The surface this nanobody covered on bacterial Peptidase M15 was mostly helical, with exposed hydrophobic side chains set among polar ones and a few loop residues alongside.

Target sequence: MLESDFWEFIEYFKQQEFDCKCGCNTNNISEKLVRQLNNARFISGYSFKINSACRCENHNVSVGGSLDSSHKKGLAVDIAVVNSDMRYSILSTLIECGFSRIGIYKNFIHVDIDDDKPQDVIWYK

Starting nanobody, numbered sequentially along the chain: EVQLVESGGRLVRTGGSLRLSCAASGYTFRNYIYGWFRQAPGKEREVVAAIYVGRDRTWYADSVKGRFTISRDNAKNTVYLQMNSLKPEDTAVYYCARKKDLSKFILTASGYDYWGQGTQVTVSS

The predicted pose of the binder on its target:
């Protein structure tokens, strides 16, 4: 869990936004991920709603996550997307900020910084 | 090599106005975040405003919001800080800085890779 003084330097997100959604207090979010997201939020001008970030093992299973999910490592977030203009702006900004792993889903964009997985990829489902 | 040169700092009375300039040379001006920082005697450098030149996105510290305006002139490769309604608390050396790595903090000096020499602003009561 990141220390409270780290969050003083993050203007667009609070620590609780990255908590596991099951209520278990799991928050192993990567500092680098939060810094990159903060820059992306600044550049895009859209508020990022974090649908999912950190996941404990039980929650990951319950939502159908993969066994090697980057969410369990604190390396991934799912950002809500409600229309095509928002999707374009968030996607282009994530690429501009150097994210090299991006998943496009109907109602959200997944982004992660998991170095154990293939880089420079965009997928869709 | 990138050079940032600040100018315009001087003594002004409380309530006065002043415009600082930061001329950038040596590299492409666009697609970077530029920040104005200030440092009062005995204090750490603090960010007062930032701009992403590529999309004209701006950010302001609460202490200067509504009084300071950051802007740019792409033809002159220059970033400006217009300071209005100046207070004695605004007395500091003002630095212009450029950020290349969009995975680092926007709001701390450690997130910026090039710095100007500084220009002194003094606000008298």
């Amino acid at each position: 869990m990141l220390e409270s003084d780290f969050w003083e330097f993050i203007e667009y997100f609070k620590q609780q936004e990255f908590d596991c959604k099951c209520g278990c207090n799991t928050n192993n979010i990567s500092e680098k991920l939060v810094r990159q997201l903060n820059n992306a939020r600044f550049i895009s001008g859209y508020s990022f709603k974090i649908n999912s970030a950190c996941r404990c093992e039980n929650h990951n299973v319950s939502v159908g996550g993969s066994l090697d999910s980057s969410h369990k490592k604190g390396l991934a977030v799912d950002i809500a997307v409600v229309n095509s203009d928002m999707r374009y702006s968030i996607l282009s900004t994530l690429i501009e900020c150097g994210f090299s792993r991006i998943g496009i889903y109907k109602n959200f964009i997944h982004v992660d910084i998991d170095d154990d997985k293939p880089q420079d990829v965009i997928w869709y489902k | 090599e990138v050079q940032l040169v600040e100018s315009g700092g001087r003594l002004v009375r409380t309530g006065g106005s002043l415009r600082l300039s930061c001329a950038a040379s040596g590299y492409t001006f666009r697609n970077y975040i530029y920040g104005w920082f200030r440092q009062a005697p005995g204090k750490e450098r603090e960010v007062v405003a930032a701009i992403y030149v590529g999309r004209d996105r701006t950010w302001y510290a609460d202490s200067v919001k509504g009084r300071f305006t950051i802007s740019r002139d792409n033809a002159k490769n220059t970033v400006y800080l217009q300071m209005n309604s100046l207070k004695p608390e605004d007395t500091a050396v003002y630095y212009c800085a450029r950020k290349k790595d969009l995975s680092k903090f926007i709001l701390t000096a450690s997130g910026y890779d090039y710095w100007g020499q500084g220009t002194q602003v003094t606000v008298s009561s």

The binder's CDR2 lay over target Phe42 and Ile43 and reached Glu96, while CDR1 added a contact with Phe42. CDR3 hydrogen-bonded through its backbone to target Arg35 and Asn39 and covered Phe6 and Phe9. All structures here were modeled, and the effects on binding are computed estimates that have not been tested experimentally.

The first variant, W59Y/L102N, ranked far worse than the start. Binder Trp59 in CDR2 had rested against target Phe42, and Leu102 in CDR3 against target Ile43 and Cys97. A smaller ring and a polar amide may have covered these hydrophobic residues less well, but the variant had no reliable modeled pose to check this against.

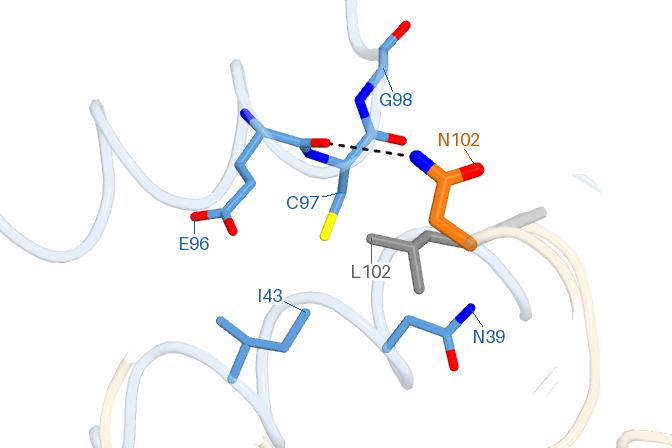
L102N, with the old side chain in gray, the new one in orange and target residues, including Asn39, Ile43 and Cys97, in blue. Each close-up shows one of several predicted models, with close polar atoms joined by dashes; the discussion ignores those that don't recur across predictions.

With Y52F/F105E, predicted affinity decreased. The first change removed the hydroxyl through which binder Tyr52 had hydrogen-bonded to target Glu96. The second put a charge where Phe105 had nestled among target Phe6, Phe9, Ile10 and Arg35. Either could have been costly, though the new geometry was uncertain.

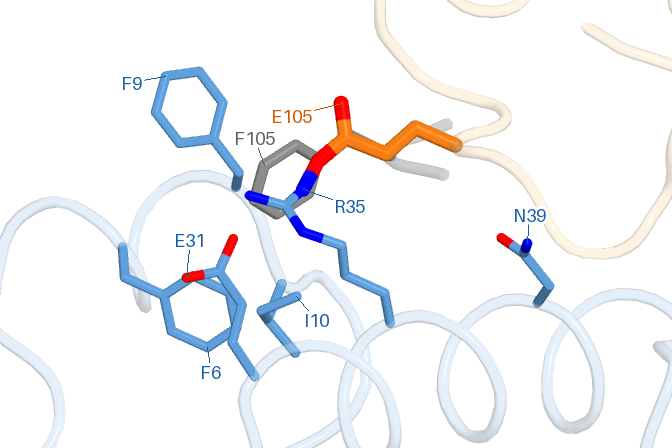
F105E beside target Phe6, Phe9, Ile10 and Arg35.

I33H/R57Q/L107R was expected to be a much weaker binder. Binder Ile33 in CDR1 had touched target Phe42, and Leu107 had touched target Glu11. Arg57 in CDR2 had lain along target Phe42 and Ile43, hydrogen-bonding to the backbone of Ile43 and Ser44. Glutamine may lack the reach for both jobs, but without a dependable structure the cause stayed open.

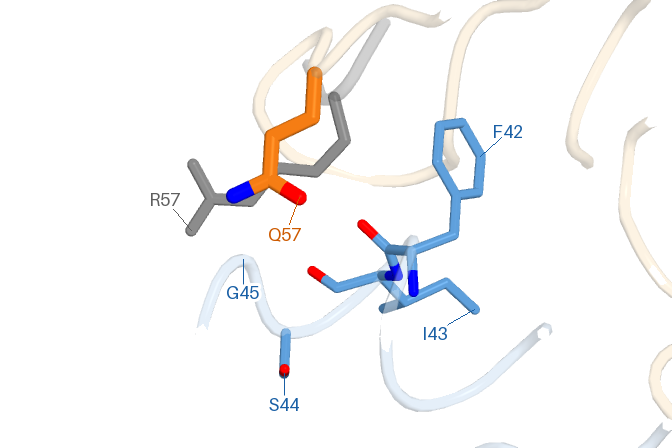
R57Q, laid onto the earlier pose, near target Phe42, Ile43 and Ser44.

The combination I33M/Y52I/R57L also ranked far worse. Its placement was unclear, but aliphatic side chains could not reproduce the hydrogen bonds from binder Tyr52 to target Glu96 or from binder Arg57 to the target backbone. Hydrophobicity alone was probably not enough around target Ile43.

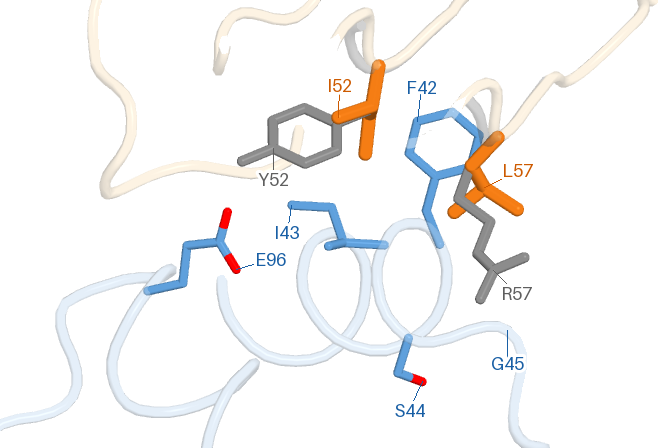
R57L and Y52I, superimposed on the earlier pose, with target Ile43, Ser44 and Glu96.

R57Y/S103H/T108M was predicted to be highly damaging. It exchanged the binder's flexible Arg57 for a rigid ring and added bulk in CDR3, where Ser103 had met target Gln36 and Thr108 had met target Phe9. Losing arginine's hydrogen bonds was a plausible cause, although the new contacts could not be assigned.

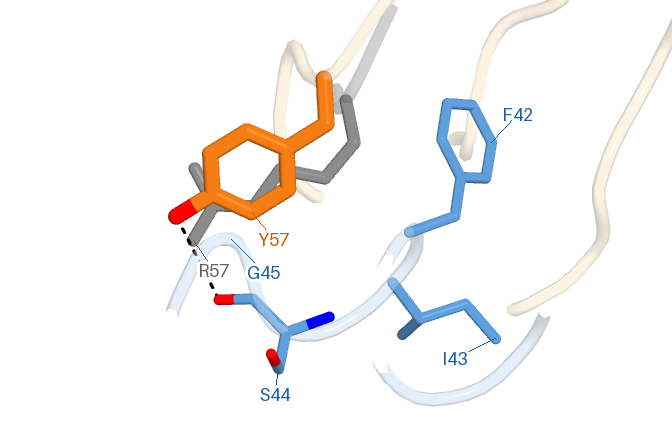
R57Y next to target Phe42, Ile43, Ser44 and Gly45.

A50M/S103Q ranked far better than the start and became the working design. Binder Ala50 in CDR2 had only grazed target Phe42, whereas the longer methionine settled against the ring. Binder Gln103 kept the backbone hydrogen bond to target Arg35 and the contact with Gln36, and also reached Gly98.

Elsewhere, binder Leu102 gained contact with target Glu96, while Arg57 lost its bond to target Ser44 and Phe105 drew away from target Ile10. Filling spare room probably outweighed those losses, though neither change was tried alone.

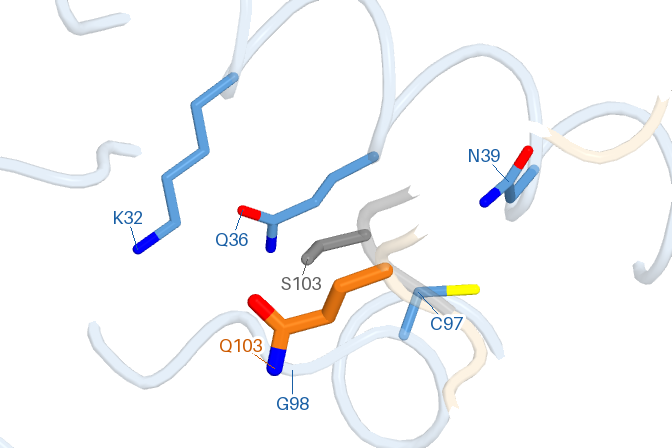
S103Q with target Gln36, Asn39 and Gly98.

On this new background, W59S/F105W/I106V sharply decreased predicted affinity. Binder Trp59 had hydrogen-bonded to target Glu11 and shared Phe42 with binder Ile106. Serine and valine offered less surface to cover that ring, while tryptophan at 105 may have crowded target Phe6 and Phe9. No trustworthy pose emerged to settle it.

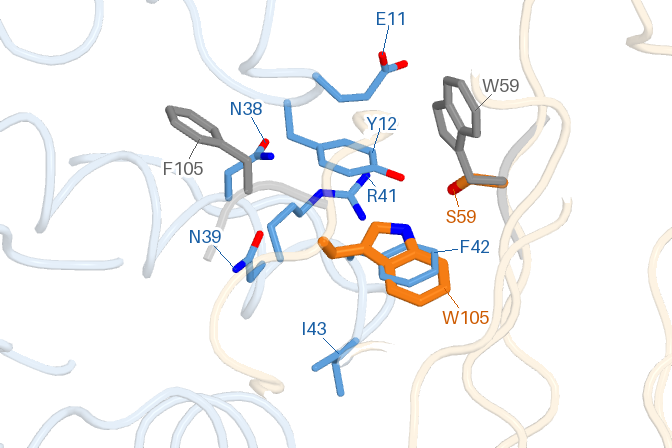
F105W and W59S, placed on the earlier pose, with target Glu11, Asn39 and Phe42.

R55H/K99T/F105L was predicted to bind more tightly, and all three changes were carried forward. The local contacts did not explain the gain. Binder His55 gave up arginine's salt bridge to target Glu96 and hydrogen bonds to Ser89 and Ser92. Leu105 kept target Phe9 and Arg35 but lost Phe6, and Thr99 made no lasting contact where lysine had brushed target Asn39. Compensation may have come from elsewhere, as binder Arg57 regained bonds to the backbone of target Ile43 and Ser44, and Leu107 met target Glu11.

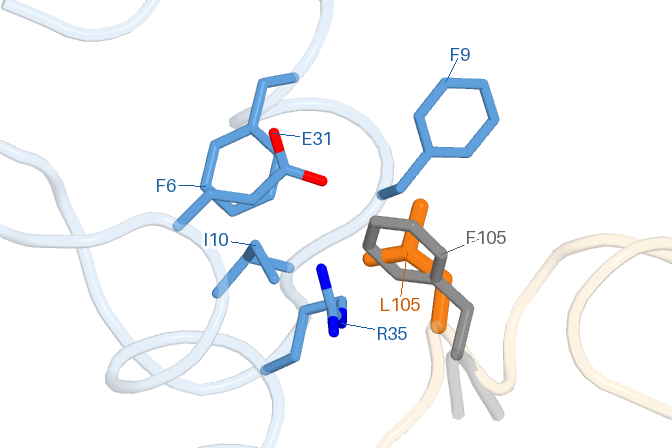
F105L among target Phe6, Phe9 and Arg35.

R57S/L102Q/Q103Y ranked far worse than the updated working design. It shortened binder Arg57, put a polar group where Leu102 had leaned on target Ile43, Glu96 and Cys97, and brought a bulky ring to the position facing target Gln36. Poorer coverage of Ile43 was one possible reason, but the binding geometry remained unresolved.

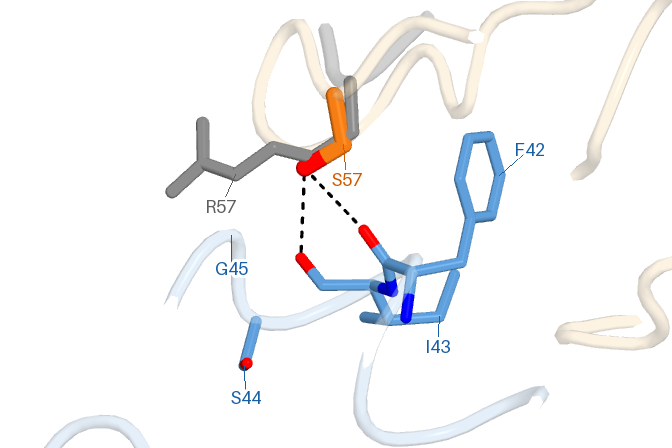
R57S near target Phe42, Ile43, Ser44 and Gly45.

W59L/L105Y was predicted to bind much more weakly. Binder Leu59 still touched target Glu11 and Phe42 and added Tyr12, but lost tryptophan's hydrogen bond to Glu11. Binder Tyr105 reached target Phe6 and hydrogen-bonded to Glu31. These additions apparently could not offset losing the broad indole ring, or perhaps the cost of accommodating tyrosine.

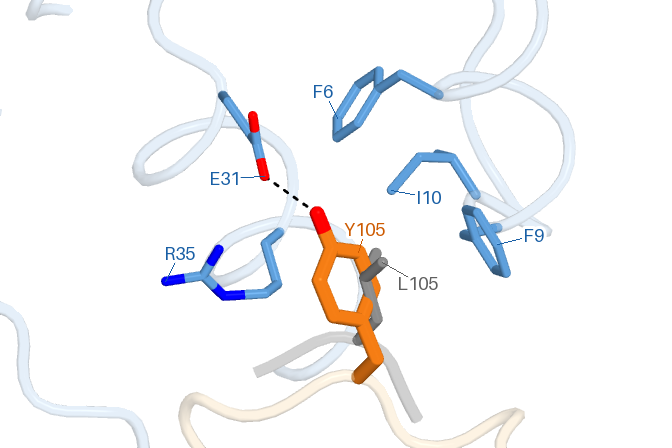
L105Y with target Phe6, Phe9, Glu31 and Arg35.

With H55R/T108S, predicted affinity increased, making this the working design. Back at binder position 55, arginine formed a salt bridge with target Glu96, hydrogen-bonded to Ser92 and lay against Ile43 and Thr93, where histidine had made only glancing contact. Binder Ser108 touched target Phe9 as threonine had. The contacts pointed toward the restored charge pairing, although the two changes were not separated.

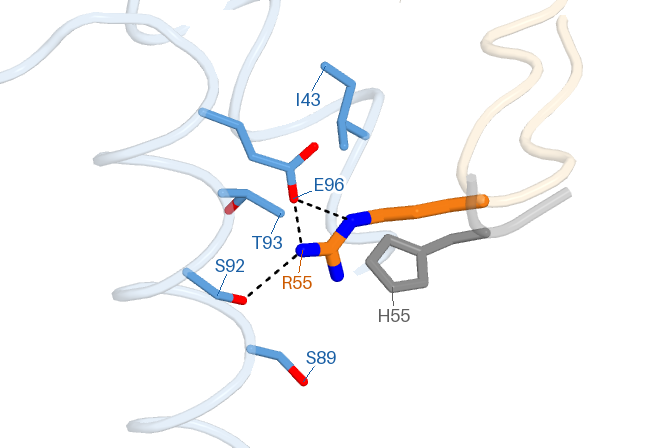
H55R beside target Ile43, Ser92, Thr93 and Glu96.

T58S/I106R ranked worse. Binder position 58 skimmed target Phe42 with either side chain. Arg106 gained a hydrogen bond to target Asn39 but gave up isoleucine's contact with Phe42, while binder Leu102 and Leu105 lost target Ile43 and Phe6, respectively. The polar bond seemed a poor exchange for that hydrophobic packing.

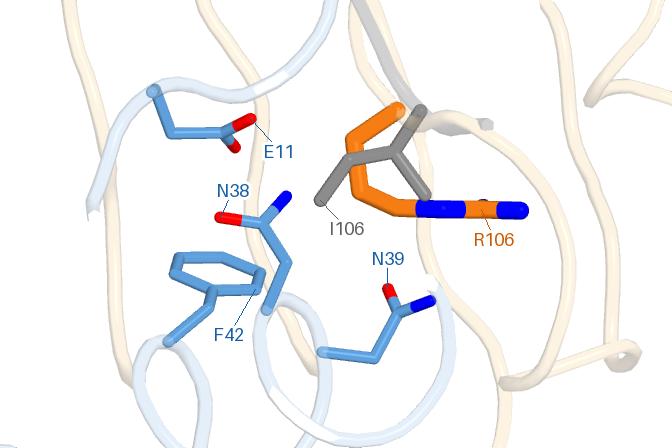
I106R near target Asn38, Asn39 and Phe42.

W59H/I106T was expected to be a weaker binder too. Binder His59 retained contact with target Glu11 and Phe42 through a smaller ring. Thr106, like arginine before it, hydrogen-bonded to target Asn39 but left Phe42, and binder Leu102 again lost target Ile43. Seeing this with both a long and a short polar residue suggested that position 106 needed hydrophobic bulk.

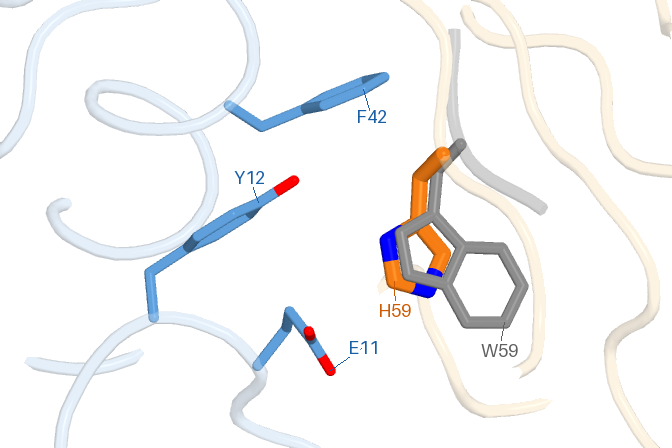
W59H against target Glu11, Tyr12 and Phe42.

R57S/W59V brought a large decrease in predicted affinity. Binder Ser57 still bonded to the target backbone, now at Phe42 and Ile43, but no longer lay against Ile43 or Gly45. Val59 kept tryptophan's partners, target Glu11 and Phe42, with far less surface. Two small side chains probably left the patch poorly covered, despite a new salt bridge from binder Lys65 to target Glu11.

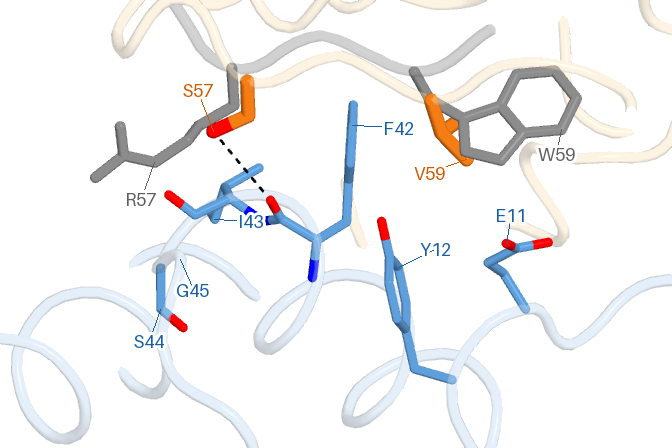
R57S and W59V with target Glu11, Phe42, Ile43 and Gly45.

Y52K/K104H was predicted to be damaging. Binder Lys52 stayed against target Ile43 and replaced tyrosine's hydrogen bond to Glu96 with a salt bridge, while His104 preserved the backbone bond to target Asn39. Binder Arg55, however, lost contact with target Thr93, and Leu105 with target Phe6. With Arg55 already paired to that glutamate, a second positive charge may have been worth less than an aromatic ring.

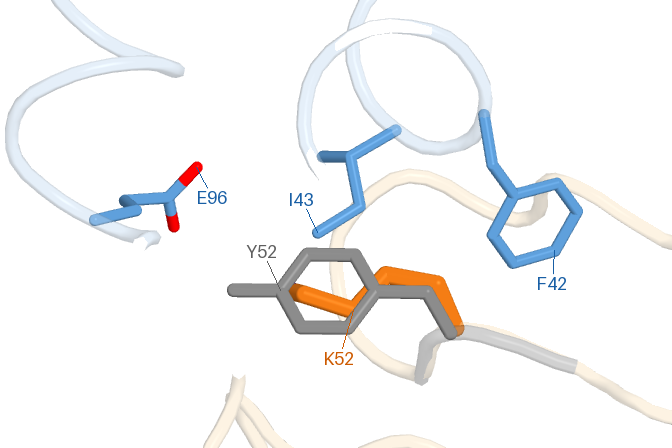
Y52K beside target Phe42, Ile43 and Glu96.

The best design overall was the one reached with H55R/T108S. It carried A50M/K99T/S103Q/F105L/T108S relative to the start, ranked far better, and had a confidently predicted interface.

Final sequence: EVQLVESGGRLVRTGGSLRLSCAASGYTFRNYIYGWFRQAPGKEREVVAMIYVGRDRTWYADSVKGRFTISRDNAKNTVYLQMNSLKPEDTAVYYCARTKDLQKLILSASGYDYWGQGTQVTVSS

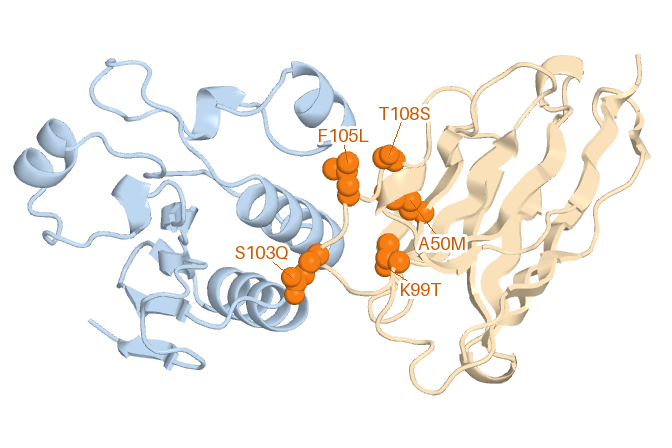
The final complex, with the target in pale blue, the binder in pale orange and side chains that differ from the start as orange spheres.

The predictions favored a binder that covered target Phe42 and Ile43 generously. Binder Ile33, Met50, Trp59 and Ile106 supplied hydrophobic surface for the first, and Tyr52 and Leu102 for the second. Arg57 spanned both while bonding to the target backbone. At target Glu96, the preferred arrangement was a tyrosine hydroxyl from binder position 52 and an arginine from 55, although one improved variant did without the latter. In CDR3, positions 102 to 104 held target Arg35 and Asn39 through backbone hydrogen bonds, with Gln103 against target Gln36, and Leu105, Leu107 and the small Ser108 around target Phe9.

The predictions argued against shrinking binder Trp59, replacing Arg57 or Tyr52, and putting polar residues at 102 or 106, though each was tried only alongside other changes. On this surface, a new hydrogen bond or salt bridge did not appear to repay the loss of hydrophobic cover.